Designing a minibinder for acetyltransferase Pat

The target is acetyltransferase Pat from Comamonadaceae: MQQPARPAVFIRRVRTEDAQTMQIFLLGLSVPSRRNRFHGGISGAPPKLVAYLVNADGIRHSAWVACIWGADGEEIIGEAGWFVVDTERGSAELALSVLDGWQGTGVASRLMTTLMAGARDAGLRHLYGDVLDANRRMLAFMRKHGLEPGFDEPPDRGVERVSCELT

The starting binder is: DDEDDLAFFLQSLKYFLRLFLSKGANREDIKELLAIFLKSFGSSISSEEEVEDLLDSFESKHNYSDFSSDFDVDEFVSFIYDRIRR

The predicted pose of the binder on its target:
Amino acid sequence: MQQPARPAVFIRRVRTEDAQTMQIFLLGLSVPSRRNRFHGGISGAPPKLVAYLVNADGIRHSAWVACIWGADGEEIIGEAGWFVVDTERGSAELALSVLDGWQGTGVASRLMTTLMAGARDAGLRHLYGDVLDANRRMLAFMRKHGLEPGFDEPPDRGVERVSCELT
Amino acid sequence: DDEDDLAFFLQSLKYFLRLFLSKGANREDIKELLAIFLKSFGSSISSEEEVEDLLDSFESKHNYSDFSSDFDVDEFVSFIYDRIRR
């Protein structure tokens, strides 16, 4: 008799050859999780959008994946990254998502720690995320990592912008 | 409801516009992005020709020659909203 152990999770930078594995990951998200990741307006995983997510140059866009070894090779169970939106202010927008079955297991915290370290290493001064108001779990998670509502940016309707200074 | 769905659609479009522009997207990239979004939303404006006409209208109205660093995402998304809610 056996209870299979939860596979070990490792985090690495995204690679362009991840496109198919990333698409499988995105299609594996629940409808609410996909809505929360992409702000609700898209279903599925269109190849053009996937291509933009995996083609990170490490300068304007940096991204990481949380992976396990499945039966047929590496499987992505989470992703996270940031892209620069204001070079003068040193500001980047972050996003992350984790497969529903892996939520609450510490994967998102490891991805957040990794992406924040990458942002500091890149010399960014500000990191922000736009989060749907209804996504209370993500808002609490962001606050736990030091991202709070700012005074400089008016919020869009239905969206909370949360941010932190780096360094 | 339908107003919530439209708001979510616009937020999603804003996110991807910021991502695409941060990575140096050109007009053709923006056209393809918009076509994906309008088709996904189920807009009556979704053919390649219709999307092209929409971009031409925006560029003419706002004196943009391309989708450069001066491109205003909020202004563009507002323009799209006005066209698809009719």

All structures and binding outcomes here are predictions, not measurements.

1. What do the binder replacements Q11N, K23Q, S40D and Y81E do? The variant ranks higher than the start and becomes the running best. In helix 1, N11 gains a hydrogen bond to the target's R157 backbone, and Q23 adds others to target Y52 and N55. In helix 2, D40 hydrogen-bonds to target S43, while E81 makes no lasting contact. The added bonds plausibly help, though no replacement is tested alone.

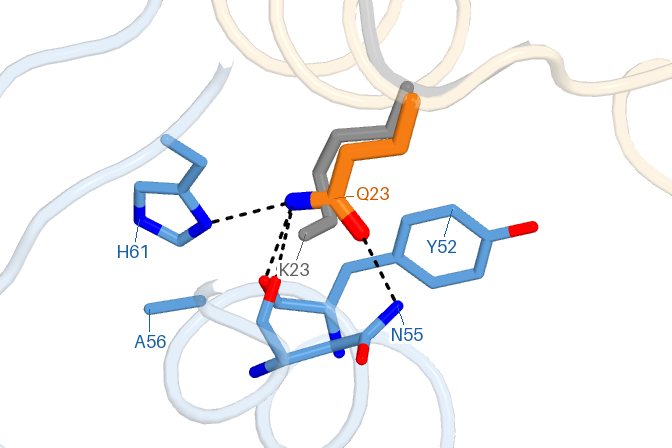
K23Q, with the old side chain gray, the new one orange, and target Y52, N55, A56 and H61 blue. In every panel, a dashed line is a polar contact in that particular model; some don't hold up in repeat predictions, and the text doesn't count them.

2. How does the running best fare with F8L, L19M, I36V and D40E? Predicted affinity falls sharply. L8 loses target G40 and G41, M19 loses target Y52, and the shorter V36 no longer reaches target K48 or L49. E40 keeps the aspartate's contacts, so thinner packing is the likelier cause.

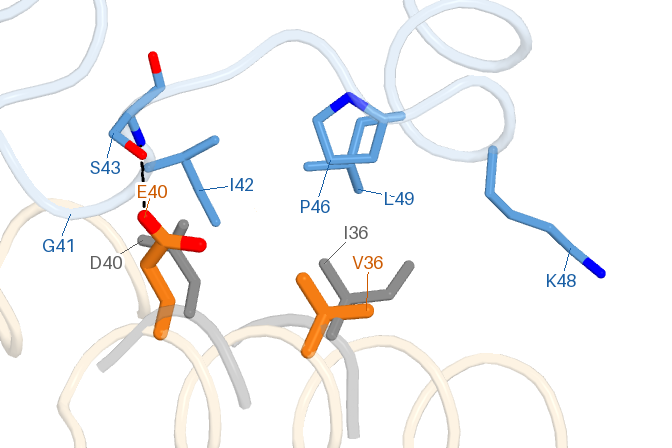
D40E and I36V near target I42, S43, P46, K48 and L49.

3. What about F8D, S12V, F37I and D40S? This variant ranks far lower and cannot be placed reliably on the target. Valine lacks the hydroxyl that S12 offers to the backbone of target F38 and G41, which is one possible cost among several.

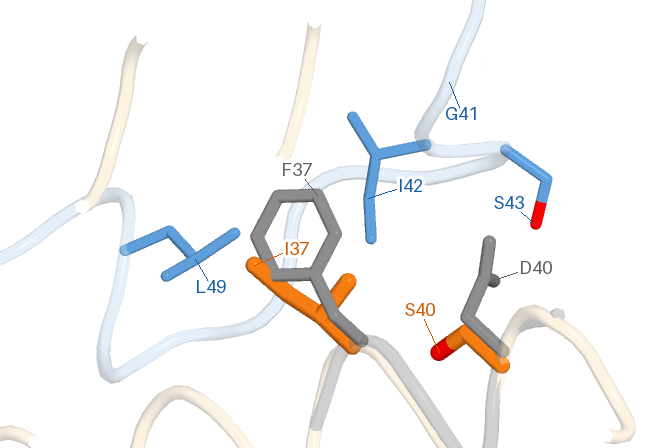
D40S and F37I, laid onto the earlier design's pose, with target G41, I42, S43 and L49.

4. What follows from E3D, F16W, L19F and Q23D, all in helix 1? The variant is predicted to bind far worse, with no dependable pose. Larger rings may crowd the hydrophobic patch around target F38, L49 and L53, and aspartate cannot donate hydrogen bonds as Q23 does.

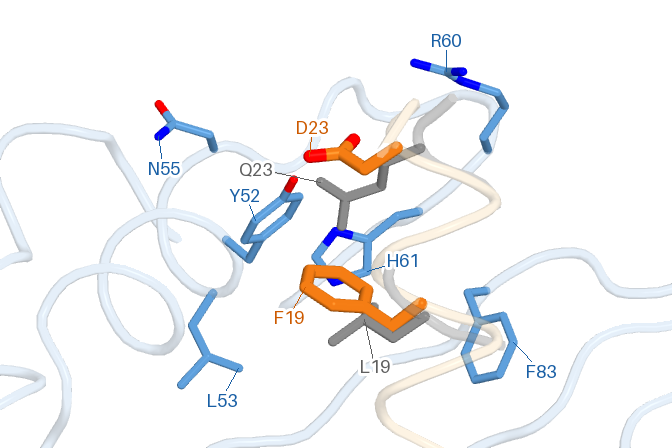
L19F and Q23D with target Y52, L53, N55, H61 and F83.

5. Where do E3F, F20M, S22T and I36T leave the design? It ranks lower. M20 and T36 both lose target K48 and L49, and binder D29 loses its salt bridge to that lysine. New contacts from F3 to target R157 and from T22 to target V84 apparently do not compensate.

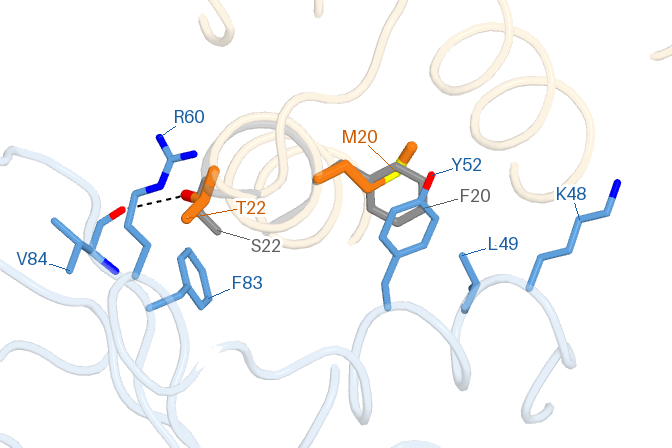
S22T and F20M beside target K48, L49, Y52, R60, F83 and V84.

6. What happens with S22L, A25S, E32W and F37I? They are expected to reduce affinity greatly, and the binder's placement becomes uncertain. Tryptophan removes the charge that pairs E32 with target K48, while leucine may be too bulky beside target F83.

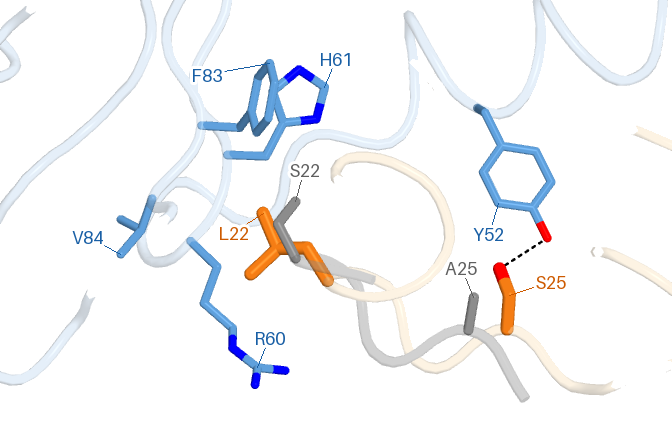
S22L and A25S near target Y52, R60, H61 and F83.

7. How does pairing F20V with Q23K turn out? Predicted affinity falls. The small V20 keeps target Y52 but loses K48 and L49, and K23 gives up the hydrogen bond to the Y52 backbone. Nearby, binder L19 loses target Y52 and L53, suggesting a looser fit at this end of helix 1.

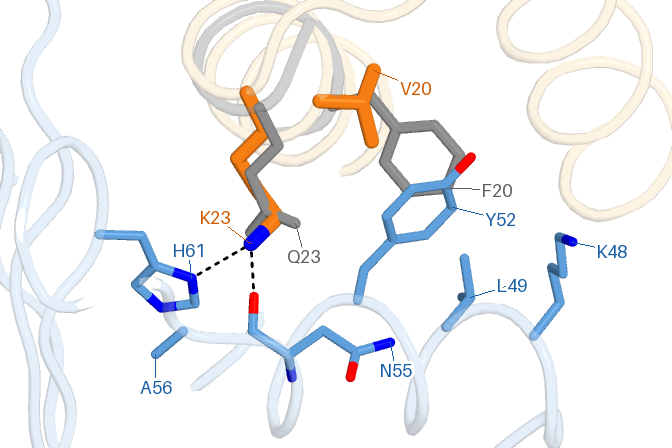
Q23K and F20V with target K48, L49, Y52, N55 and H61.

8. What is the effect of A7M and D40E? The ranking hardly moves, and the running best stays. M7 rests against target R157 and G158 with no evident benefit. E40 preserves the hydrogen bonds to target S43, so either acid seems to suit that loop.

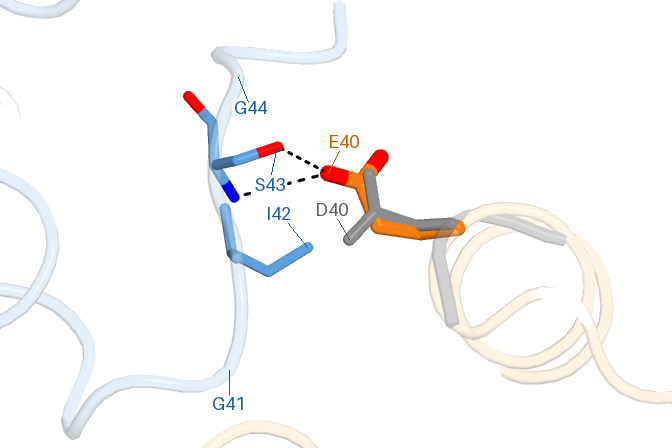
D40E beside target G41, I42, S43 and G44.

9. What do F8D and R18K do in helix 1? The variant is predicted to bind better, and both are carried forward. D8 trades the ring's contact with target L132 for a salt bridge to target R35. K18 keeps the arginine's salt bridges to target E93 and D130. The new charge pair may explain the gain, but the replacements are not tested separately.

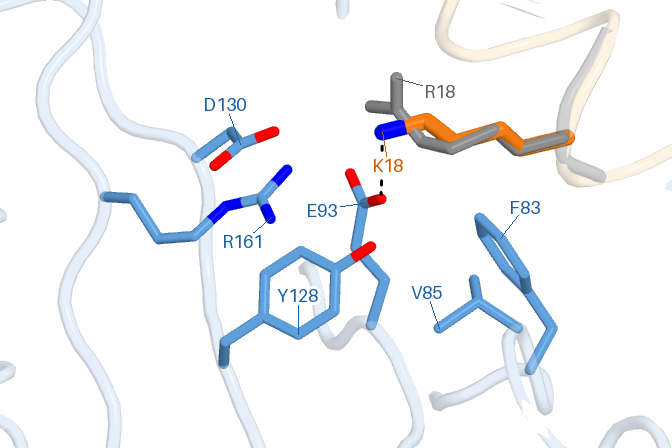
R18K among target F83, V85, E93, D130 and R161.

10. How do A7I, F20L, S22A and I45L compare? This variant ranks higher and becomes the running best. The A22 backbone hydrogen-bonds to target R60, I7 stays against target R157, and L45 has no stable target contact. L20 retains only target Y52, but binder I36 and F37 now cover target L49, and binder E81 pairs with target R157. These shifts may together outweigh the lost ring.

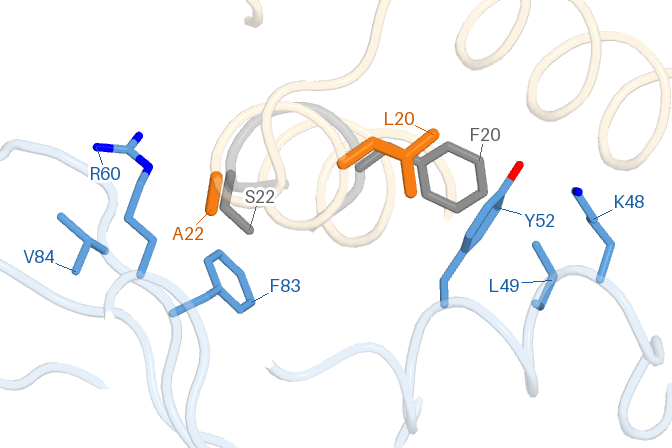
S22A and F20L with target K48, L49, Y52, R60 and F83.

11. What comes of Y15F and Q23Y in helix 1? Predicted affinity drops steeply. F15 still lies against target F83, E93 and A95, but without a hydroxyl it loses the hydrogen bond to target R37. Y23 loses those to target Y52 and H61. Aromatic bulk seems a poor substitute for these polar links.

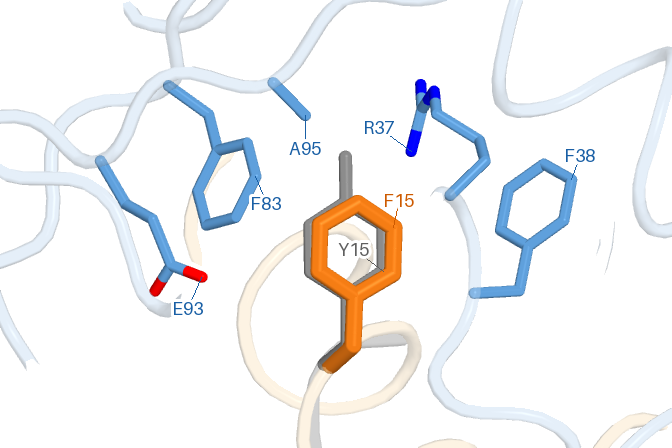
Y15F among target R37, F38, F83, E93 and A95.

12. What if the binder takes S12H, K14Y, A22Y and E81D? It ranks far lower, with no trustworthy pose. Rings at binder positions 12 and 22 may not fit where small residues approach the target closely, and Y14 cannot keep the lysine's salt bridge to target D156.

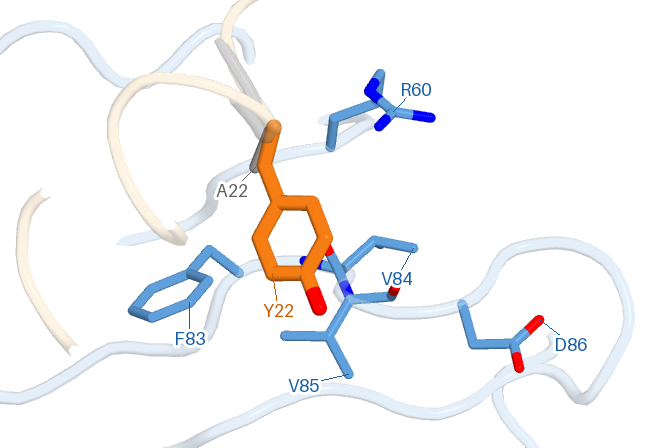
A22Y, laid onto the earlier design's pose, near target R60, F83, V84 and V85.

13. How do N11Q, I36L, F37E and R85K fare? The variant is predicted to bind much worse, and its contacts cannot be read reliably. F37E puts a charge where a helix 2 ring meets target I42 and L49, a plausible penalty. The longer Q11 might also miss the target's R157 backbone.

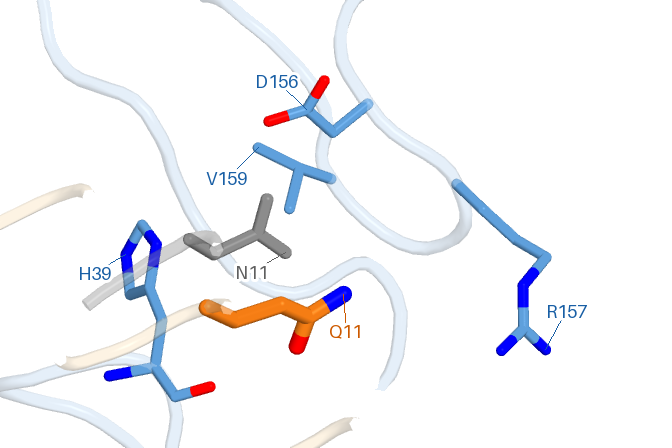
N11Q beside target H39, D156, R157 and V159.

14. What results from K18R, L20F, F37A and E50I? Predicted affinity falls a long way. R18 keeps the salt bridges, F20 regains target L49, and I50 sits off the interface. A37 loses target L49 and only grazes I42. Since R18 and F20 both appear in earlier running bests, the missing ring at 37 is the main suspect.

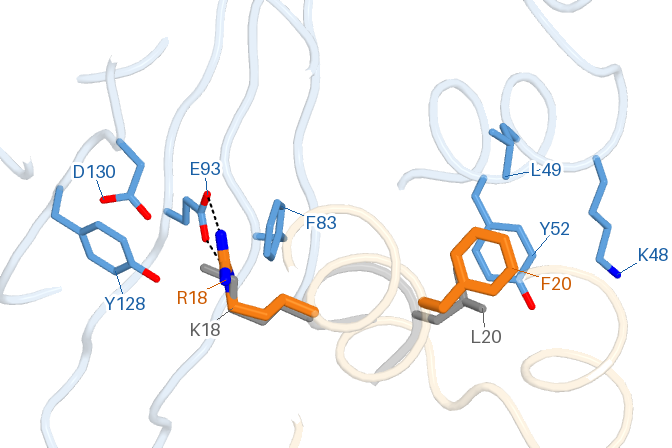
K18R and L20F with target L49, Y52, F83, E93 and D130.

15. What about I7L and L21M in helix 1? Predicted affinity is about the same, and neither is kept. L7 touches target R157 as isoleucine does, while M21 loses only a glancing contact with target R60. Both positions appear peripheral.

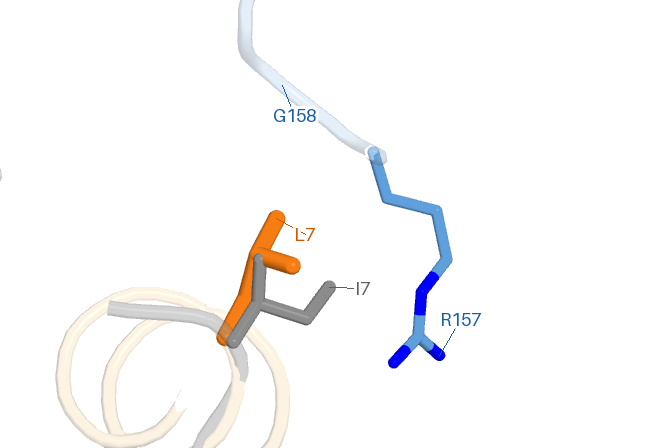
I7L next to target R157 and G158.

16. Where do F16W, A22N, E32Q and D40L lead? The variant ranks far lower. W16 adds target I42 and N22 hydrogen-bonds to target V84. However, Q32 reduces the salt bridge with target K48 to a hydrogen bond, L40 loses the bonds to target S43, and binder S12 loses target G41. These polar losses may dominate.

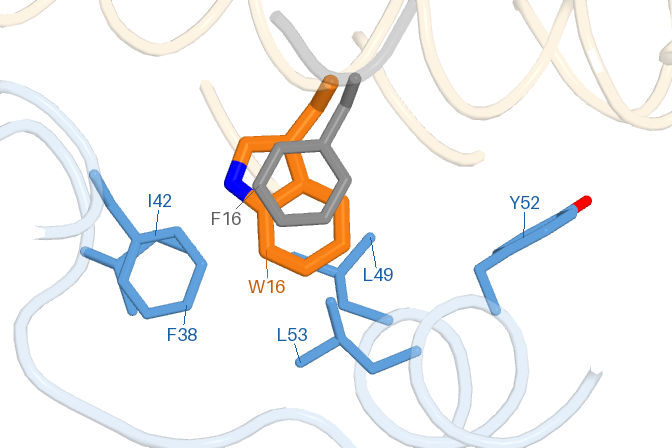
F16W among target F38, I42, L49, Y52 and L53.

17. What do L21Y, A22S, L33D and E81A bring? They are expected to reduce affinity sharply, and no reliable pose emerges. A81 cannot form a salt bridge with target R157. Binder L33 scarcely meets the target, so a charge there might instead disturb the binder's own fold.

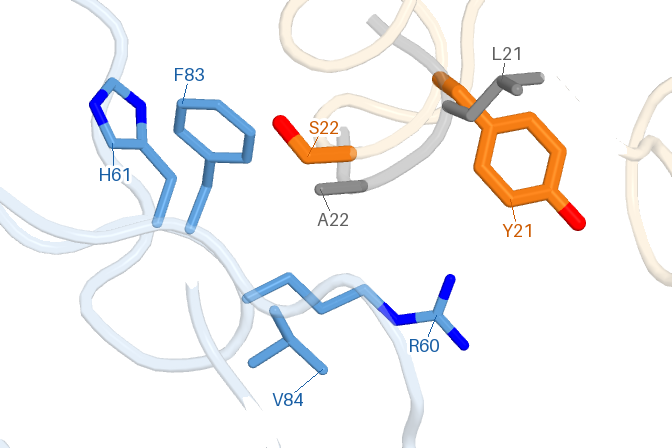
A22S and L21Y near target R60, H61, F83 and V84.

18. How does the design respond to K18R, E32D, F37Q and D40Q? It is predicted to bind far worse, with its position on the target unresolved. Helix 2 gives up a hydrophobic ring and the acid facing target S43, and D32 has less reach toward target K48. Any of these could contribute.

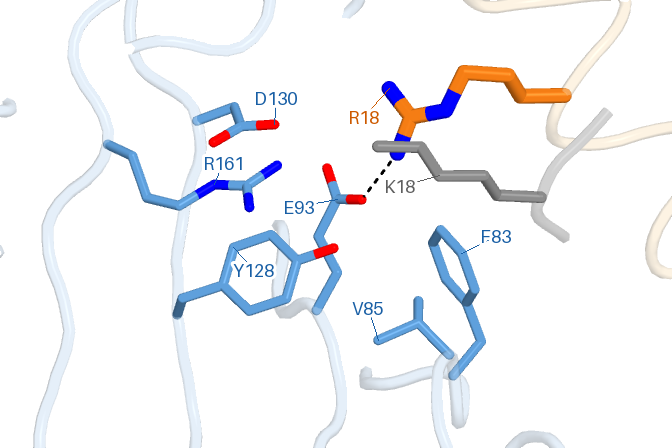
K18R among target F83, V85, E93, D130 and R161.

The overall best is variant 10, which ranks far higher than the start and carries A7I, F8D, Q11N, R18K, F20L, S22A, K23Q, S40D, I45L and Y81E.

Its sequence is: DDEDDLIDFLNSLKYFLKLLLAQGANREDIKELLAIFLKDFGSSLSSEEEVEDLLDSFESKHNYSDFSSDFDVDEFVSFIEDRIRR

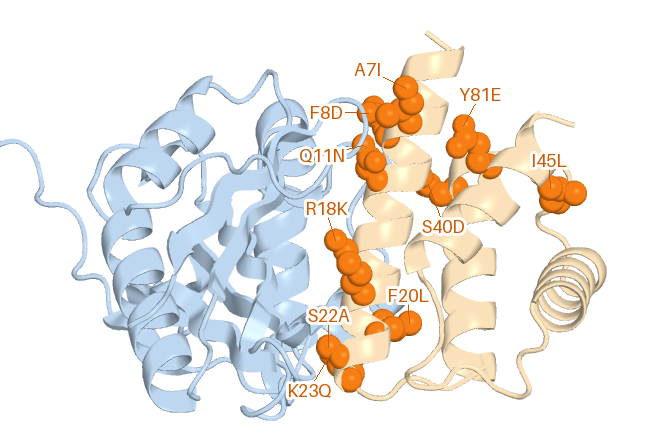
The final complex, with the target pale blue, the binder pale orange and side chains that differ from the start as orange spheres.

What does this target want from a binder? The predictions favor a hydrophobic center formed by helices 1 and 2. Binder F16, L19, L20, I36 and F37 together cover target F38, I42, L49, Y52, L53 and F83. Around that center they favor well-placed hydrogen bonds: N11 to the target's R157 backbone, a small S12 to target F38 and G41, the Y15 hydroxyl to target R37, Q23 to target Y52, N55 and H61, and an acid at 40 to target S43. Complementary charges complete the interface, with binder D8, E32 and E81 facing target R35, K48 and R157, binder K14 facing target D156, and binder K18 facing target E93 and D130.

The predictions disfavor larger residues at binder positions 12, 16, 19 and 22, a shorter side chain at 36, and loss of the ring at 37, the hydroxyl at 15 or the acids at 32 and 40. Positions 7 and 21 seem to tolerate swaps among aliphatic residues. Every variant combines replacements, so each of these preferences remains an inference.